Interviewer: The target is 5-formyltetrahydrofolate cyclo-ligase from Algiphilus sp.

Target sequence: MSSDREALRRAGRRARLQIAPSARRRAARRAAIHARFLARRVQARNIGAYIAYGSELDTQPLLTMLCEEPRTTLYLPRITRDRRMAFQQWFGGPLRAGAFGIPSPVTGPRCFAGALDLILLPLVAFDGAGSRLGAGAGYYDRYLAQAPRHRPFICGYAFAAQEVDVIERAPWDIPLQGIVTESGFRRLSR

Starting binder: MTAEEFVRRLNRVAKERGFEAALRIVVARARREGPKEFLSSQRELGRETANPLLLSLVKHAFRRLA

The two are predicted to dock like this:
């Protein structure tokens, strides 16, 4: 069976859009609890997350819970003018929404220069081997390829319905090590 | 000043002057009004309103005043 990456993206987006609003809200709350438990279990101090967009699993409950966690520092992605991704510490304060889909700098501290312990990242589709499809811009893959020697624990954050059977991996794709959904945390094999 | 007005002030200060400036405001008020009672009330408000900035400010204010 040939995997068509764009067909799989369409399937993943369709699966997200079909989830009823109340189920989406429940999933967001449950996934946030699972991610918090994961963060505590692995003693993550520096955590990368993101602001959900469109039909993505809502991150508001996750972000709120992590801002309250006593020993964590939360970071959000910032896309620089050269289209690279960096992480910037976020204390729960106001964010500037990017016009025309172009990210704008968040007012506040400079970009984080250290290593994340845990990164929760968005995706359109994933499989049991840790392959994933993003929106197609490659920001996370480029960021993770240049991460320091020891890498963060790389964890997807998604609805369970976004799992597909097989995704054919490109050579530069960085695989997930785990996934959090409304159903729980699962470690993913190579 | 109402709770809503105070939270709006914290948001504005955090945006314009940064987190530490907003934290100093919270710490100063907590000292005047009783740190444990004030910060606990603000934590409950942050949870009820799902306000990540307020929860973060309370977390750091407890540490500052511990």

Designer: Every structure and binding outcome here comes from computation, not measurement.

Interviewer: In the first round, does S56W/K59F damage the interface?

Designer: Yes, predicted binding suffers badly. In the binder's fourth helix, Ser56 hydrogen-bonds to the backbone of target Phe91, and Lys59 to that of target Cys67, Glu69 and Thr72. The variant has no reliable placement. Phenylalanine cannot donate those bonds, and tryptophan may be too bulky.

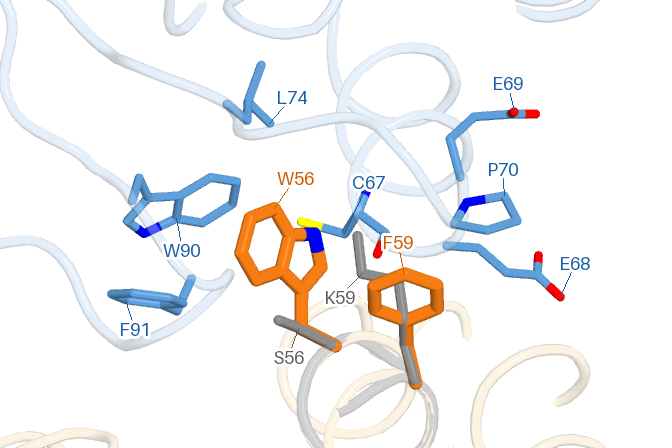
S56W/K59F overlaid on the earlier pose near target Cys67, Glu69 and Phe91, with old side chains gray, new ones orange and target residues blue. The close-ups each come from a single predicted structure, whose polar contacts are dashed; some don't hold up in repeat predictions, and the text doesn't count them.

Interviewer: Does R47K/A50G/S56M make a better or worse binder?

Designer: A worse one, by prediction, with its position uncertain. Binder Arg47, in the third helix, forms a salt bridge with target Glu68, while the backbone of loop residue Ala50 bonds to target Gln60. Shorter lysine, flexible glycine or the loss of Ser56's hydroxyl could each contribute.

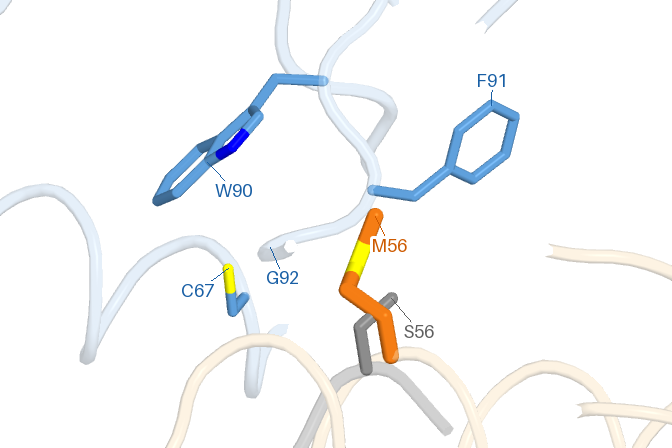
S56M beside target Cys67, Trp90, Phe91 and Gly92.

Interviewer: Where does F19Y/L53I/K59R land relative to the running best?

Designer: Far below it, with no dependable predicted pose. Binder Phe19, in the second helix, rests against target Phe91, and Leu53 makes a backbone hydrogen bond with target Gly92. Arginine may fit Lys59's backbone partners poorly, but the three changes cannot be separated.

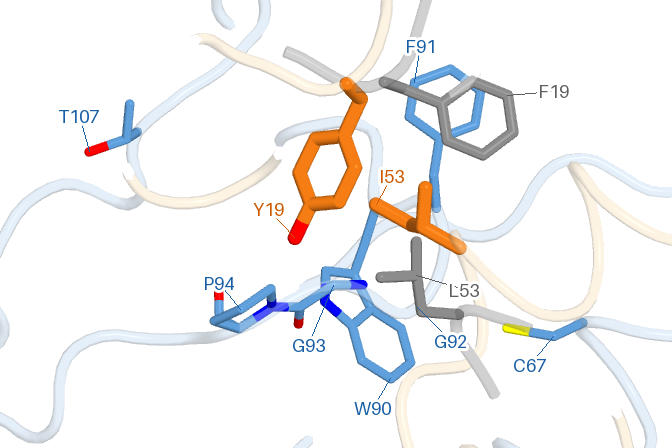
F19Y and L53I overlaid on the earlier pose near target Phe91, Gly92 and Gly93.

Interviewer: How does binding shift with R47Y/K59F?

Designer: Sharply downward in the prediction, which finds no convincing arrangement. Aromatic rings replace two positive binder side chains, probably sacrificing both the salt bridge to target Glu68 and the backbone bonds nearby.

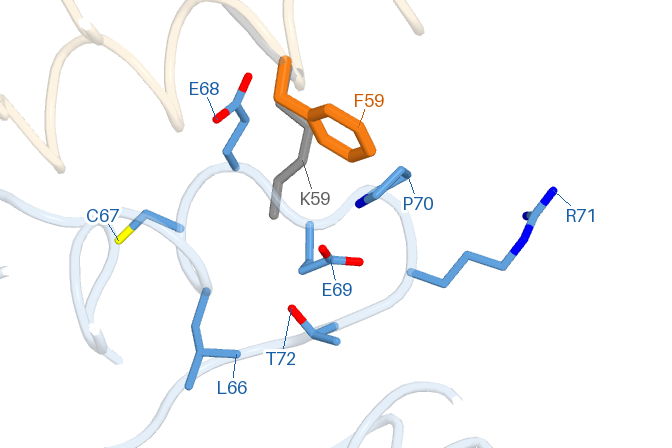
K59F overlaid on the earlier pose near target Cys67, Glu69 and Thr72.

Interviewer: Does F19V/R47Q/L53I weaken or strengthen binding?

Designer: It greatly weakens predicted binding and leaves the pose unresolved. Valine offers target Phe91 less surface, glutamine has no charge for target Glu68, and isoleucine branches close to a backbone that meets target Gly92. Any of these might matter.

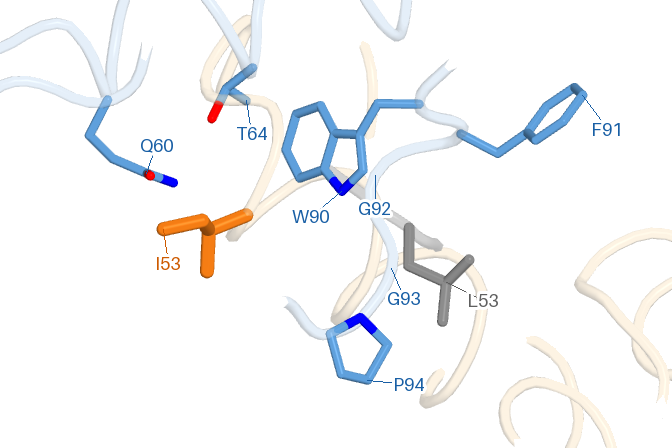
L53I overlaid on the earlier pose near target Phe91, Gly92 and Gly93.

Interviewer: Does E44R/S56T lose affinity?

Designer: No, it gains predicted affinity and becomes the running best. Binder Thr56 keeps the hydrogen bond to target Phe91 and now packs against it too, plausibly through its extra methyl. Binder Lys59 adds packing with target Cys67 and Glu68, while Pro52 leaves Cys67. Binder position 44 has no lasting contact either way, though its charge reversal could still contribute.

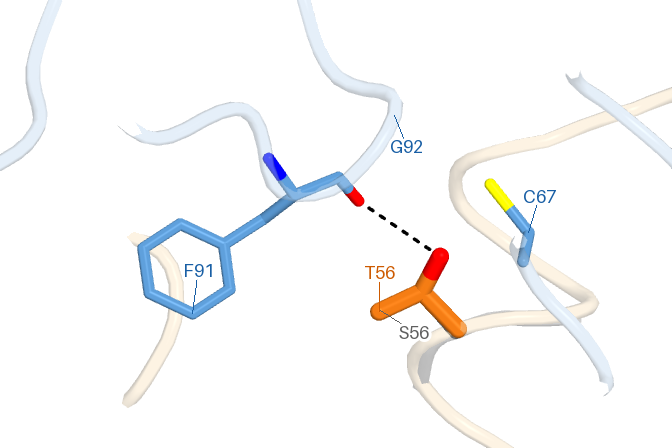
S56T beside target Cys67, Phe91 and Gly92.

Interviewer: Does adding A14F/P52V/L53Q harm the interface?

Designer: No, predicted binding benefits greatly, and all three changes carry forward. In the binder's first helix, Phe14 reaches target Phe91, Gly93 and Pro94, where alanine had no stable contact. Val52 keeps proline's contacts with target Thr64, Trp90 and Gly92 and adds Leu63 and Cys67. Gln53 still touches Gly92, but the backbone bonds from binder positions 53 and 56 disappear. The broader nonpolar packing seems to outweigh that loss.

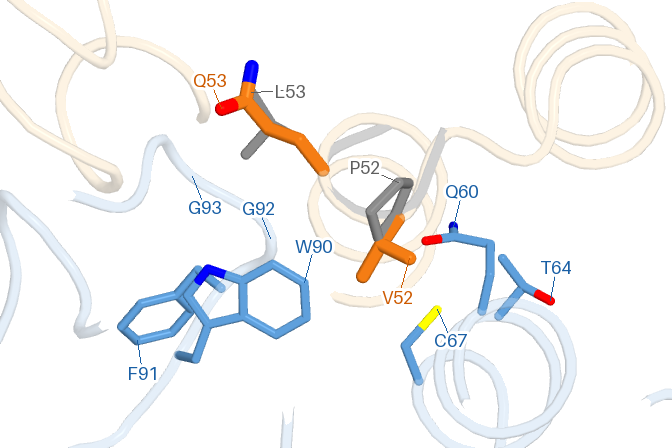
P52V and L53Q near target Thr64, Cys67, Trp90 and Gly92.

Interviewer: Is the binder better or worse with R47K/L55R/R63F?

Designer: Much worse, as modelled, with no trustworthy pose. Binder Leu55 lies against target Cys67 and Glu68, and Arg63 bonds to the backbone of target Pro70. The changes put charge into a packing site, remove a hydrogen-bond donor and shorten the salt-bridging side chain, all possible costs.

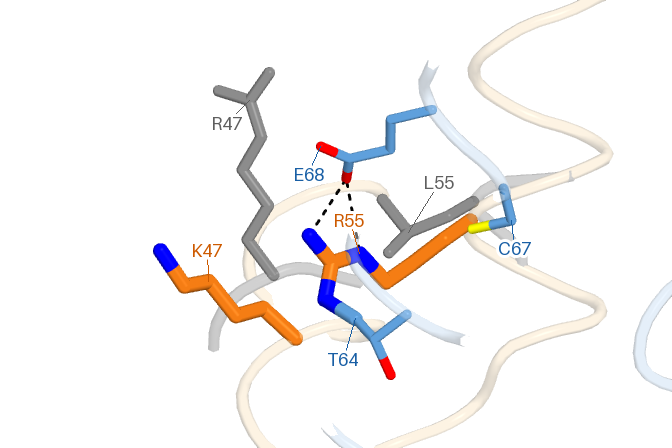
R47K and L55R near target Thr64, Cys67 and Glu68.

Interviewer: Where does R47A/L55F stand against the running best?

Designer: Far below it in the prediction, and its placement is unclear. Alanine cannot pair with target Glu68, and phenylalanine may crowd the target helix where leucine fits.

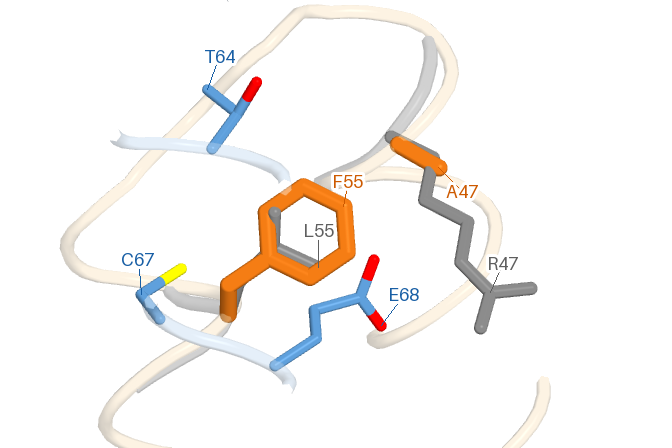
R47A and L55F overlaid on the earlier pose near target Thr64, Cys67 and Glu68.

Interviewer: Which way, if any, does R47D/K59H move binding?

Designer: Steeply down, by prediction, with no settled pose. Aspartate would be expected to repel target Glu68. Histidine is shorter than lysine and usually neutral, so it probably cannot serve the same cluster of backbone oxygens.

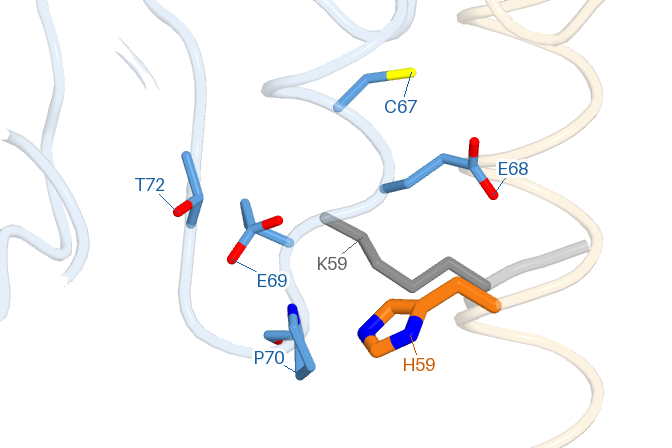
K59H overlaid on the earlier pose near target Cys67, Glu69 and Thr72.

Interviewer: Is binding weaker or stronger with F14N/F19Y?

Designer: Stronger, as predicted, making this the running best. Binder Asn14 trades phenylalanine's packing for a hydrogen bond to target Thr107, Tyr19 stays against target Phe91, and Leu55 regains contact with target Thr64. A polar group may suit this loop edge, though neither change is isolated. Tyr19 also appears in the third round, so that setback probably owes more to its companions.

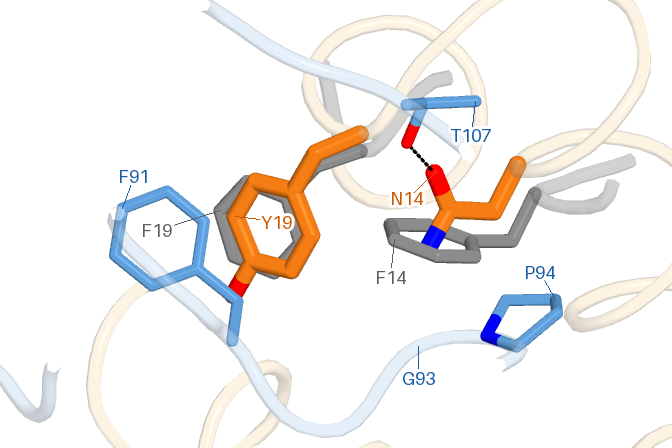
F14N and F19Y near target Phe91, Pro94 and Thr107.

Interviewer: Does N14A/V52L cost affinity?

Designer: Yes, a great deal of predicted affinity. Binder Ala14 only grazes target Thr107, without the hydrogen bond, and Leu52 loses target Gly92. Binder positions 53 and 56 recover their backbone bonds, but Ala50 lets go of target Gln60, and Leu55 of Thr64. The larger leucine may be nudging the helix out of place.

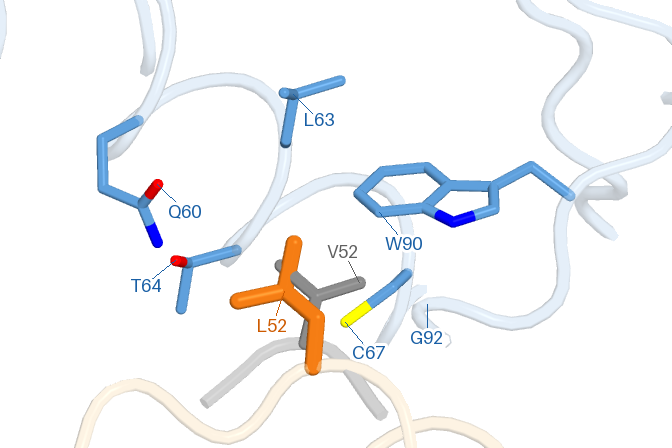
V52L among target Leu63, Thr64, Cys67, Trp90 and Gly92.

Interviewer: Does K15Y/R47K/L55W hurt the interface?

Designer: Yes, modelled binding suffers heavily, and no clear pose emerges. Binder Lys15 only skims target Pro94, Val106 and Thr107, so contacts say little about tyrosine there. Tryptophan may overfill Leu55's site, and lysine may hold target Glu68 less well than arginine.

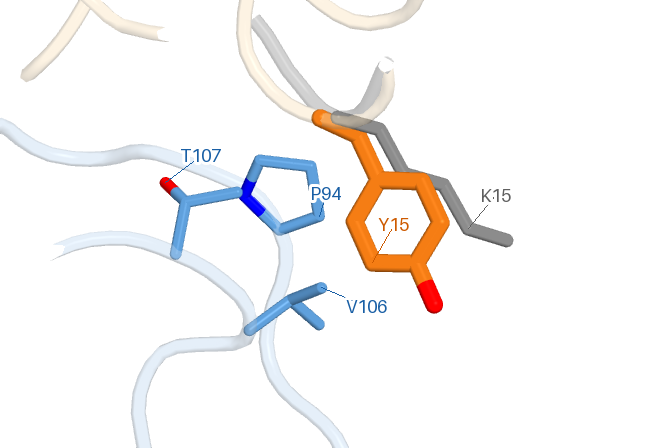
K15Y overlaid on the earlier pose near target Pro94, Val106 and Thr107.

Interviewer: Does Q53R/L55Q give a better or worse binder?

Designer: A far worse one, by prediction, without a credible placement. Binder Gln53 sits against target Gly92 and Gly93, which offer arginine no opposite charge. Glutamine at 55 probably packs less well than leucine against target Thr64, Cys67 and Glu68.

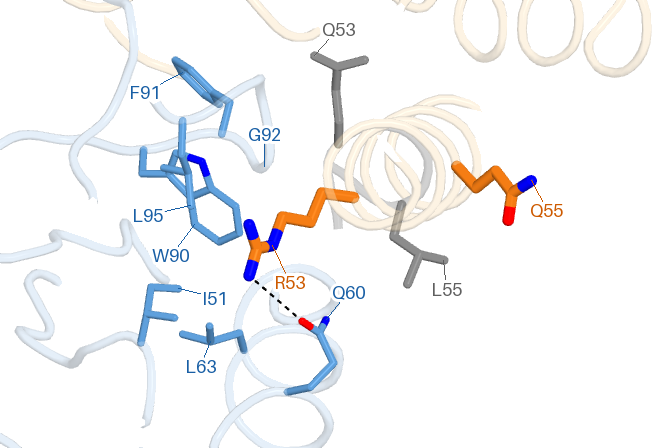
Q53R and L55Q near target Leu63, Trp90 and Gly92.

Interviewer: Where does N11E/N14K fall relative to the running best?

Designer: Far below it, as computed. Binder position 11 loses its faint contact with target Pro94. Lys14 brushes target Phe91, Gly92, Gly93 and Thr107 without asparagine's hydrogen bond. That loss may contribute, but the contacts hardly explain so large a drop.

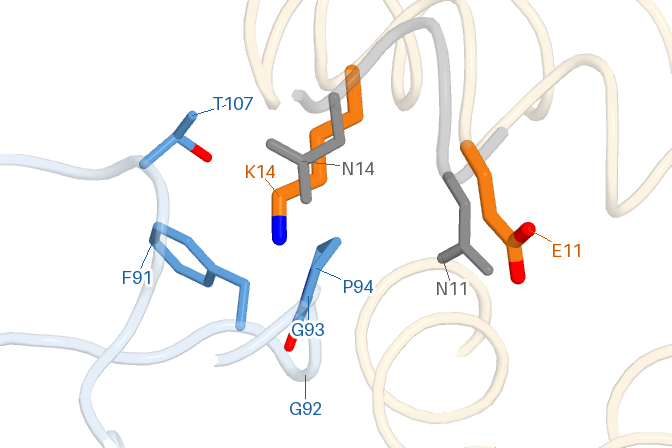
N11E and N14K near target Phe91, Pro94 and Thr107.

Interviewer: Which design is best overall?

Designer: The one carrying A14N/F19Y/E44R/P52V/L53Q/S56T. It is predicted to bind far better than the start, and its modelled interface is confident.

Final binder: MTAEEFVRRLNRVNKERGYEAALRIVVARARREGPKEFLSSQRRLGRETANVQLLTLVKHAFRRLA

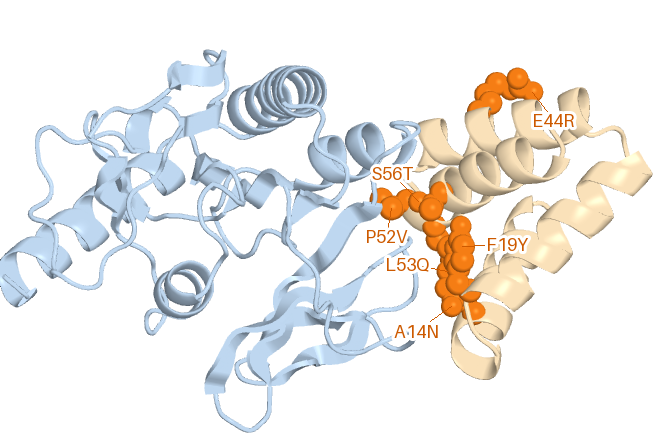
The final complex, with the target pale blue, the binder pale orange and side chains that differ from the start as orange spheres.

Interviewer: What does this target want from a binder?

Designer: The predictions favor a fourth helix with compact side chains on the target's nonpolar patch: Val52 among target Leu63, Thr64, Cys67 and Trp90, Leu55 against Cys67 and Glu68, and Thr56 on Phe91. Binder Tyr19 and His60 also meet Phe91, and Gln53 covers target Gly92 and Gly93.

Around that patch, they favor polar anchors: binder Arg47 for target Glu68, Lys59 for the backbone of Cys67, Glu69 and Thr72, Arg63 for the backbone of Pro70, Asn14 for Thr107, and Ala50's backbone for Gln60.

They disfavor replacing binder Arg47 or Lys59, even with another positive residue, putting larger side chains at 52 or long, bulky ones at 56, and making 55 aromatic or polar. Because every round combines changes, these preferences are inferences from patterns, best supported at 47, 55 and 59.